Mutating a nanobody against the putative sulfurtransferase DsrE

The target is the putative sulfurtransferase DsrE: MAKLGILLTLGPFQFENWETASNVANAALDKGHEVQMFFYLDGVYNPIKCQTFPDWSVLPKDRFAELVKKGANIIACGVCVNARGLEKGKDYIDGVTVGGLPDFAQIMSEVDSLVTL

The starting nanobody, numbered sequentially along its chain, is: QVQLQESGGGLVQPGSSLRLSCAASGFTFSDYAMHWVRQAPGKGPEWVSIIFAYSGLINYATSVKGRFSISRDNPSKTLYLQMNSLRPEDSAVYYCARPANPYIIHFKRLDFAYRGQGTQVTVSS

Here is the predicted structure of the unmutated complex.
Amino acid sequence: MAKLGILLTLGPFQFENWETASNVANAALDKGHEVQMFFYLDGVYNPIKCQTFPDWSVLPKDRFAELVKKGANIIACGVCVNARGLEKGKDYIDGVTVGGLPDFAQIMSEVDSLVTL
Amino acid sequence: QVQLQESGGGLVQPGSSLRLSCAASGFTFSDYAMHWVRQAPGKGPEWVSIIFAYSGLINYATSVKGRFSISRDNPSKTLYLQMNSLRPEDSAVYYCARPANPYIIHFKRLDFAYRGQGTQVTVSS
């Protein structure tokens, strides 16, 4: 069993990095690995619950909600959240916590590898 | 081809400061997280610090936290390590290092794909 970190810094509106990040996380969880994710900068937009896409689209919020159900630890940087006018209880899907750079430092100290997207 | 060249090492007394530089070429420097790694005689490589590409995130080994400061200047393709309050246990060859790709960083394995020749830091009274 390995411990995988994922740092996601790009938002979901112009980039598909959330899809790559979620695919990697899902595959790691399916193999019995631990997954710890940190959303930073515009990456904090990924788990917002008020997203609308065409009917045929998979949404970022749905992918990250599934990862939470599978046991991924997902932390968003509070400074980045506040700077963007977001509020955890109002804007976020359940199971995403708000933390800070000390939490990212702890993730780095615990994981075997870090994927940055 | 990827080239990394460290400089700025030397022989200094305990409590001194040194500033290391690493000149990078042959790749898009701004796309990669960069590391400092050190190796003392008879010991394995020890990770020292990382600075991420565009996020600006930084982390340090506990042994150097509060004394060392990593920075980068992307236009000049240069990585720096400011080392303050140097101790004899900081004596080592210091390497700057780049991961094999910009997306995956391994912490528990020595698979930094690229590093330079290193610069010697010796701290003794």

Every structure and binding outcome here is a computed prediction, with no measurement behind it.

The first step scores the nanobody mutations L57K and I105V against the starting design, and predicted binding is far worse. In the starting design, L57 in CDR2 rests against target L7, Y40 and F104, while I105 in CDR3 shares a backbone hydrogen bond with target L114. The variant cannot be placed reliably. A charge on that hydrophobic patch is a plausible cause, though the two mutations are not separated. The starting design remains the running best.

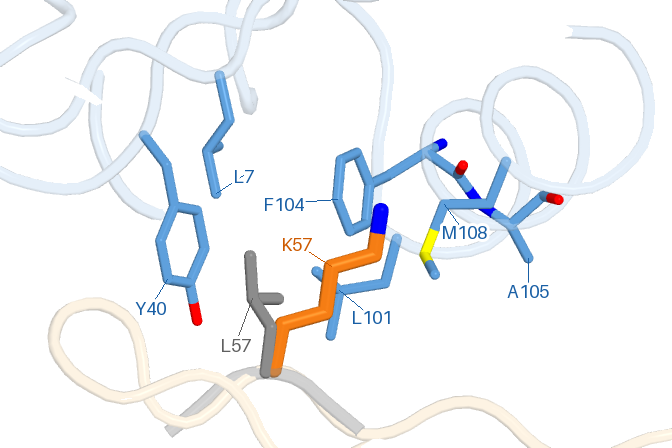
L57K laid onto the earlier pose, with the old side chain gray, the new one orange, and target residues including L7, Y40 and F104 blue. The close-ups each come from a single predicted structure, whose polar contacts are dashed; the text goes by what most predictions agree on, which may be fewer bonds.

Next comes S55P, which is predicted to bind more strongly than the running best. Serine in CDR2 lies against target Y40, whereas proline hydrogen-bonds to it through the backbone. Binder Y54 gains contact with target L7 and Y40, and binder N59 bonds to the backbone of target A105. Proline may hold the loop in a helpful shape. S55P is carried forward.

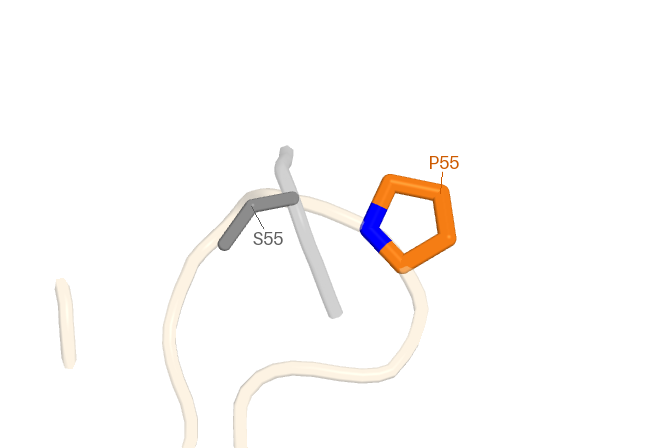
S55P, with the old binder laid onto the new pose.

Per the model, N59Y with I104F probably impairs recognition of the target. Tyrosine keeps asparagine's packing against target A105 and M108 but gives up its hydrogen bonds to A105 and S109. The new phenylalanine meets target S113 and V115, where isoleucine only grazed L114, and binder H106 loses its bond to target S113. The lost hydrogen bonds may outweigh the added packing. Neither mutation is kept.

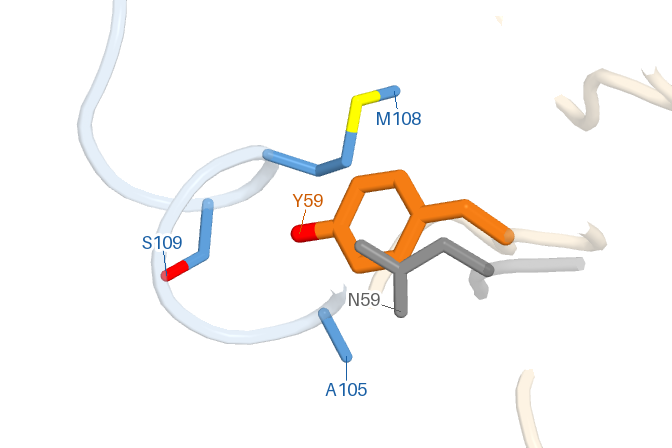
N59Y beside target A105, M108 and S109.

Checked in silico, F52Y with I104M looks like a severe downgrade. Binder F52 sits against target F104, M108 and L114, while binder I104 hardly reaches the target. The variant has no dependable pose to inspect. Tyrosine's hydroxyl may be unwelcome among those nonpolar side chains, but the methionine could also contribute. Both are dropped.

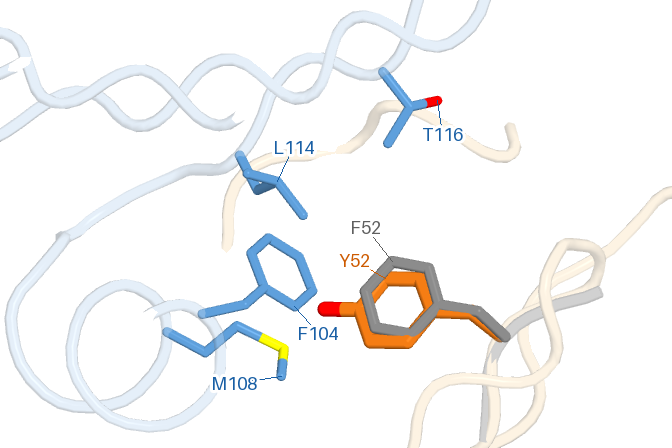
F52Y laid onto the earlier pose, with target F104, M108, L114 and T116.

With P102I and F107L, both in CDR3, the modelled interaction benefits. Their backbone hydrogen bonds, to target T116 and D112 respectively, survive. Phenylalanine touches target M108, V111, D112 and L114, whereas leucine packs against M108 alone. Binder I50 now reaches target M108 too, and binder Y54 and K108 gain hydrogen bonds to target T9 and S109, although binder N59 loses its bond to target A105. The loops may be settling into a better fit, with neither mutation separately credited. Both join the running best.

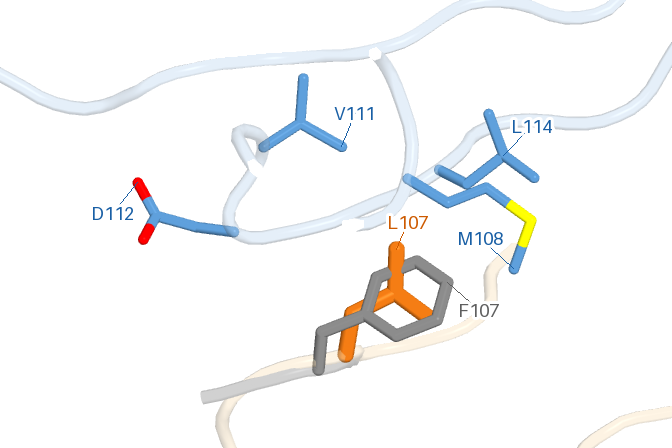
F107L beside target M108, V111, D112 and L114.

In the calculation, F52V appears to be neutral. Phenylalanine spans target L7, F104, M108, L114 and T116, while valine merely brushes L7. CDR3 also trades contacts: I105 gains packing against target V115 and T116, H106 swaps its bond to target S113 for a backbone bond with L114, and I102 and Y103 lose their bonds to target T116. Gains may offset losses, suggesting that the ring is dispensable. The running best is unchanged.

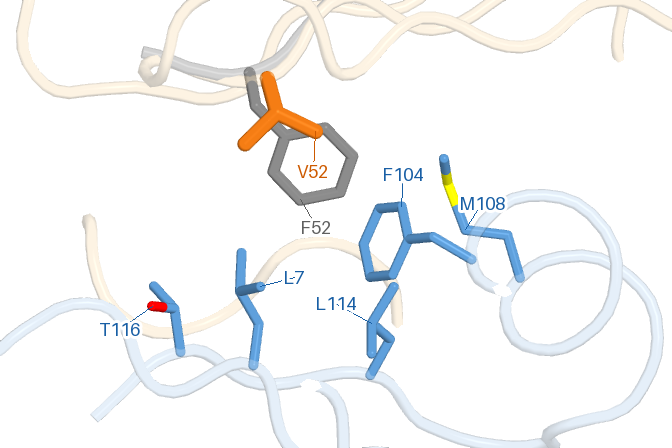
F52V among target L7, F104, M108, L114 and T116.

The D31K variant is scored next, and its predicted binding is judged equivalent. Neither side chain at this CDR1 position holds a steady contact with the target, which may explain why reversing the charge matters little. Binder F52 loses touch with target L7, and binder Y54 its bond to target T9, at no evident cost. D31 stays.

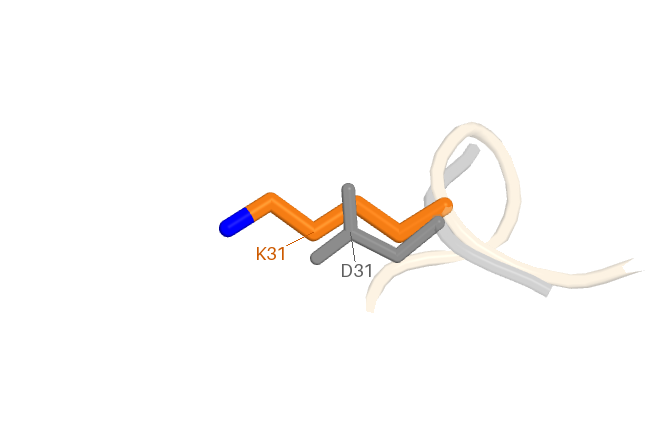
D31K, with no target residue close enough to draw.

On evaluation, I102L is expected to bind about as strongly as the running best. Both residues hydrogen-bond to target T116 through the backbone, an interaction that presumably cares little where the side chain branches. Isoleucine is retained.

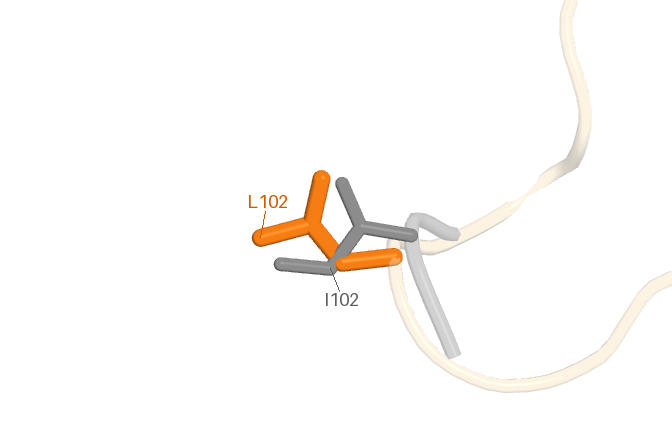
A close view of I102L on the binder.

According to the model, F52L probably enhances recognition. Leucine keeps the contacts with target F104 and L114 and releases L7, M108 and T116. Binder P55 now lies against target T9 and Y40, and binder L57 reaches target L101. Meanwhile binder I50 leaves target M108, and binder Y54 loses its contact with target L7 and its bond to T9. Leucine may reach hydrophobic surface that valine misses while leaving CDR2 more room than phenylalanine does. F52L is carried forward.

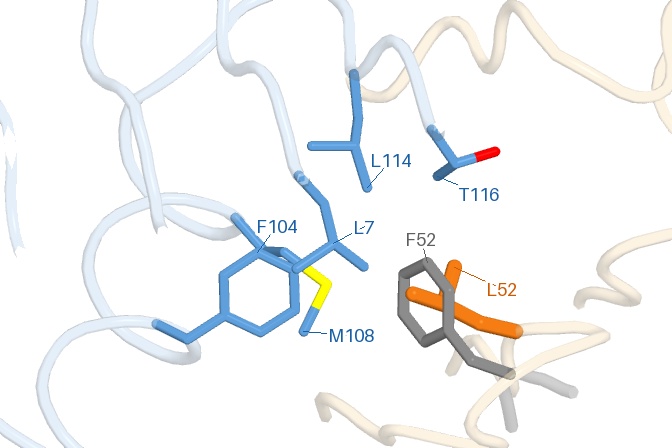
F52L among target L7, F104, M108, L114 and T116.

Tested in silico, I58W looks like a wash. Isoleucine and tryptophan alike only skim target M108, so the larger side chain apparently finds nothing more to cover. It is not adopted.

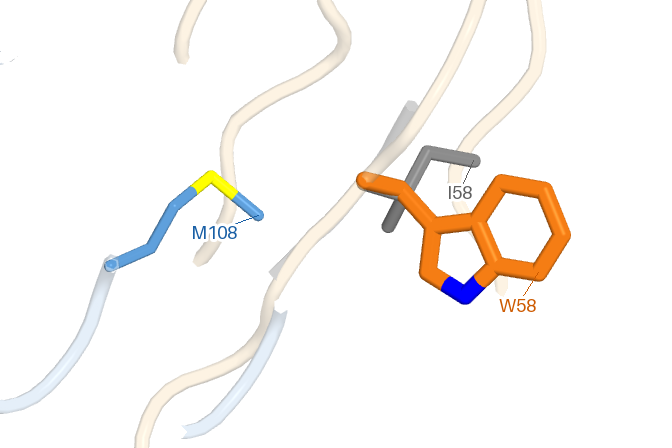
I58W near target M108.

With L57F and K108R, the predicted interaction suffers badly. Phenylalanine touches the same target residues as leucine: Y40, L101 and F104. Arginine keeps lysine's backbone bond with target D112 but loses its bond to S109 and its packing against V111 and D112. Elsewhere, binder L52, P55 and N59 shed contacts while I50, I105 and H106 gain some. The ring may crowd CDR2, or arginine may fit poorly despite its matching charge; this step cannot tell which. Both are discarded.

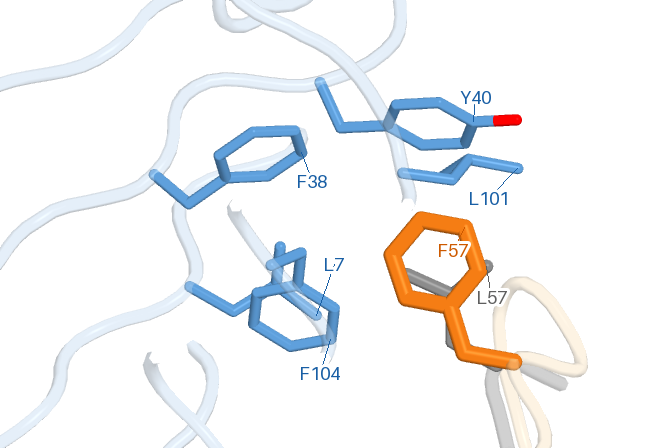
L57F among target L7, F38, Y40, L101 and F104.

By computation, I105L appears to be neutral. Either residue lies against target L114 and pairs with its backbone, so the main interaction seems indifferent to the swap. Binder L107 gains contact with target L114 without a clear benefit. I105 stays.

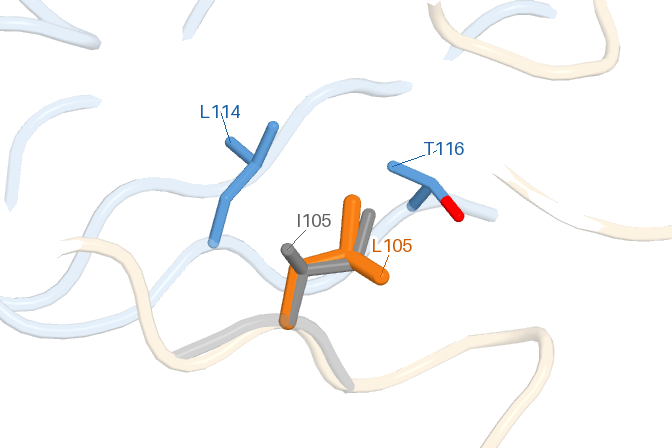
I105L beside target L114 and T116.

Scored against the running best, D111E has about the same predicted binding. This CDR3 position makes no lasting target contact with either acid, so the extra length presumably has nothing to act on. The mutation is set aside.

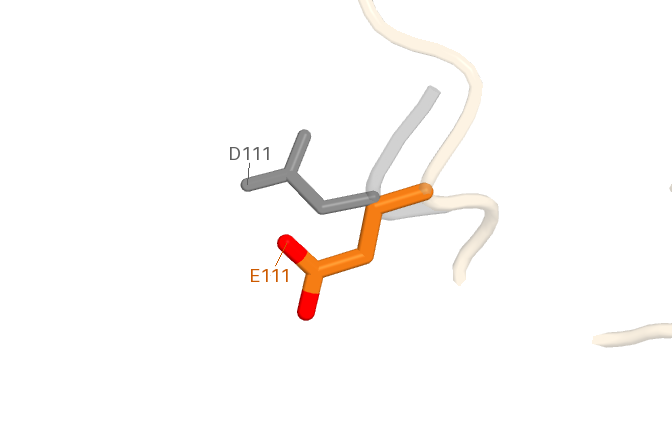
D111E, with no target residue near enough to show.

The next step evaluates A53P with I104F, and this binder is predicted to bind more strongly. Neither alanine nor proline steadily contacts the target, but phenylalanine settles against target S113 and V115, where isoleucine only grazed L114 and V115. Binder Y54 gains packing against target L7, T9 and Y40, while binder P55 gives up packing against T9 and Y40, and binder L57 leaves target L101. Proline may reshape CDR2 as the ring extends the CDR3 interface. I104F made the same contacts in the unfavorable pairing with N59Y, so they do not guarantee a gain. Both mutations are kept.

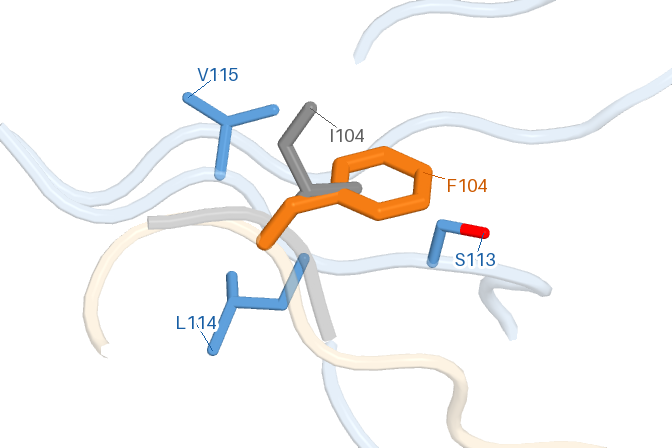
I104F beside target S113, L114 and V115.

Per the model, L57W with N59E probably impairs recognition severely. Leucine covers target L7, Y40 and F104, whereas tryptophan shifts to L101, F104 and M108. Glutamate only rests against target S109, losing asparagine's hydrogen bonds and its packing against A105 and M108. Binder P55 loses its bond to target Y40, and binder I105 and K108 lose packing, although binder H106 bonds to target S113. Excess bulk, lost hydrogen bonds or both could be responsible. Neither mutation is retained.

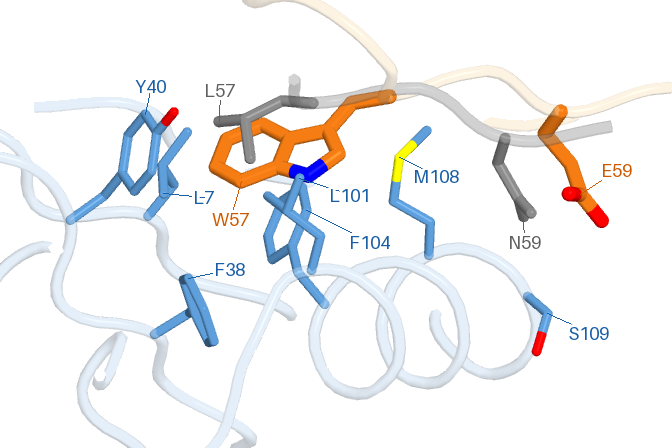
L57W and N59E, with target residues including L7, Y40, F104, M108 and S109.

Checked in silico, H106R looks like an even trade. Both side chains make only glancing contact with target D112 and S113, and arginine forms no evident salt bridge with the aspartate. Histidine stays.

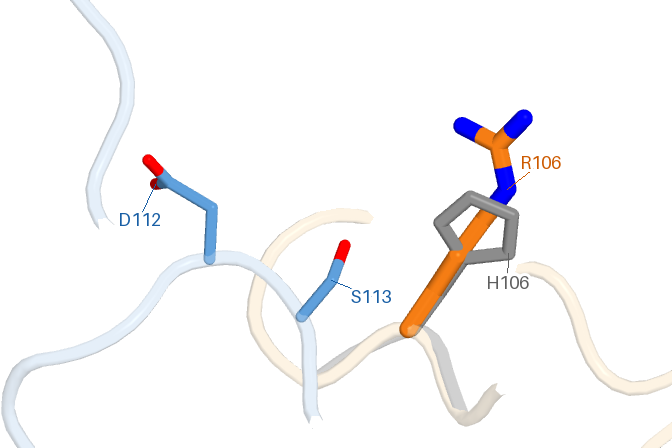
H106R near target D112 and S113.

The best design overall carries F52L, A53P, S55P, P102I, I104F and F107L. It is predicted to bind far better than the starting nanobody, and its interface is modelled with confidence.

Its sequence is: QVQLQESGGGLVQPGSSLRLSCAASGFTFSDYAMHWVRQAPGKGPEWVSIILPYPGLINYATSVKGRFSISRDNPSKTLYLQMNSLRPEDSAVYYCARPANIYFIHLKRLDFAYRGQGTQVTVSS

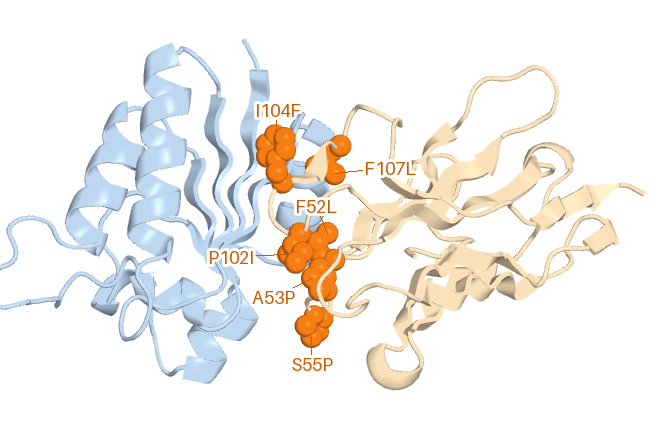
The final complex, with the target pale blue, the binder pale orange, and side chains that differ from the start as orange spheres.

The predictions favor a binder that engages DsrE with two loops. CDR2 covers the largely hydrophobic surface around target L7, Y40 and F104, using leucines at binder positions 52 and 57 and tyrosine at 54. Proline at 55 and leucine at 52 each help as single mutations, while proline at 53 is supported only alongside I104F. Binder N59 supplies a small, neutral hydrogen-bonding group for target A105 and S109.

CDR3 runs along target D112 to T116, held by backbone hydrogen bonds from binder positions 102, 103, 105 and 107. Isoleucine and leucine serve equally at 102 and 105. The favored binder also places phenylalanine at 104 against target S113 and V115, leucine at 107 against target M108 and L114, and lysine at 108 beside target S109, V111 and D112.

On the binder, the predictions argue against charged or aromatic residues at 57, tyrosine at 52, tyrosine or glutamate at 59, and arginine at 108, though each warning comes from paired mutations. The substitutions tried at binder positions 31, 58, 106 and 111, which have little or no target contact, offer no predicted gain.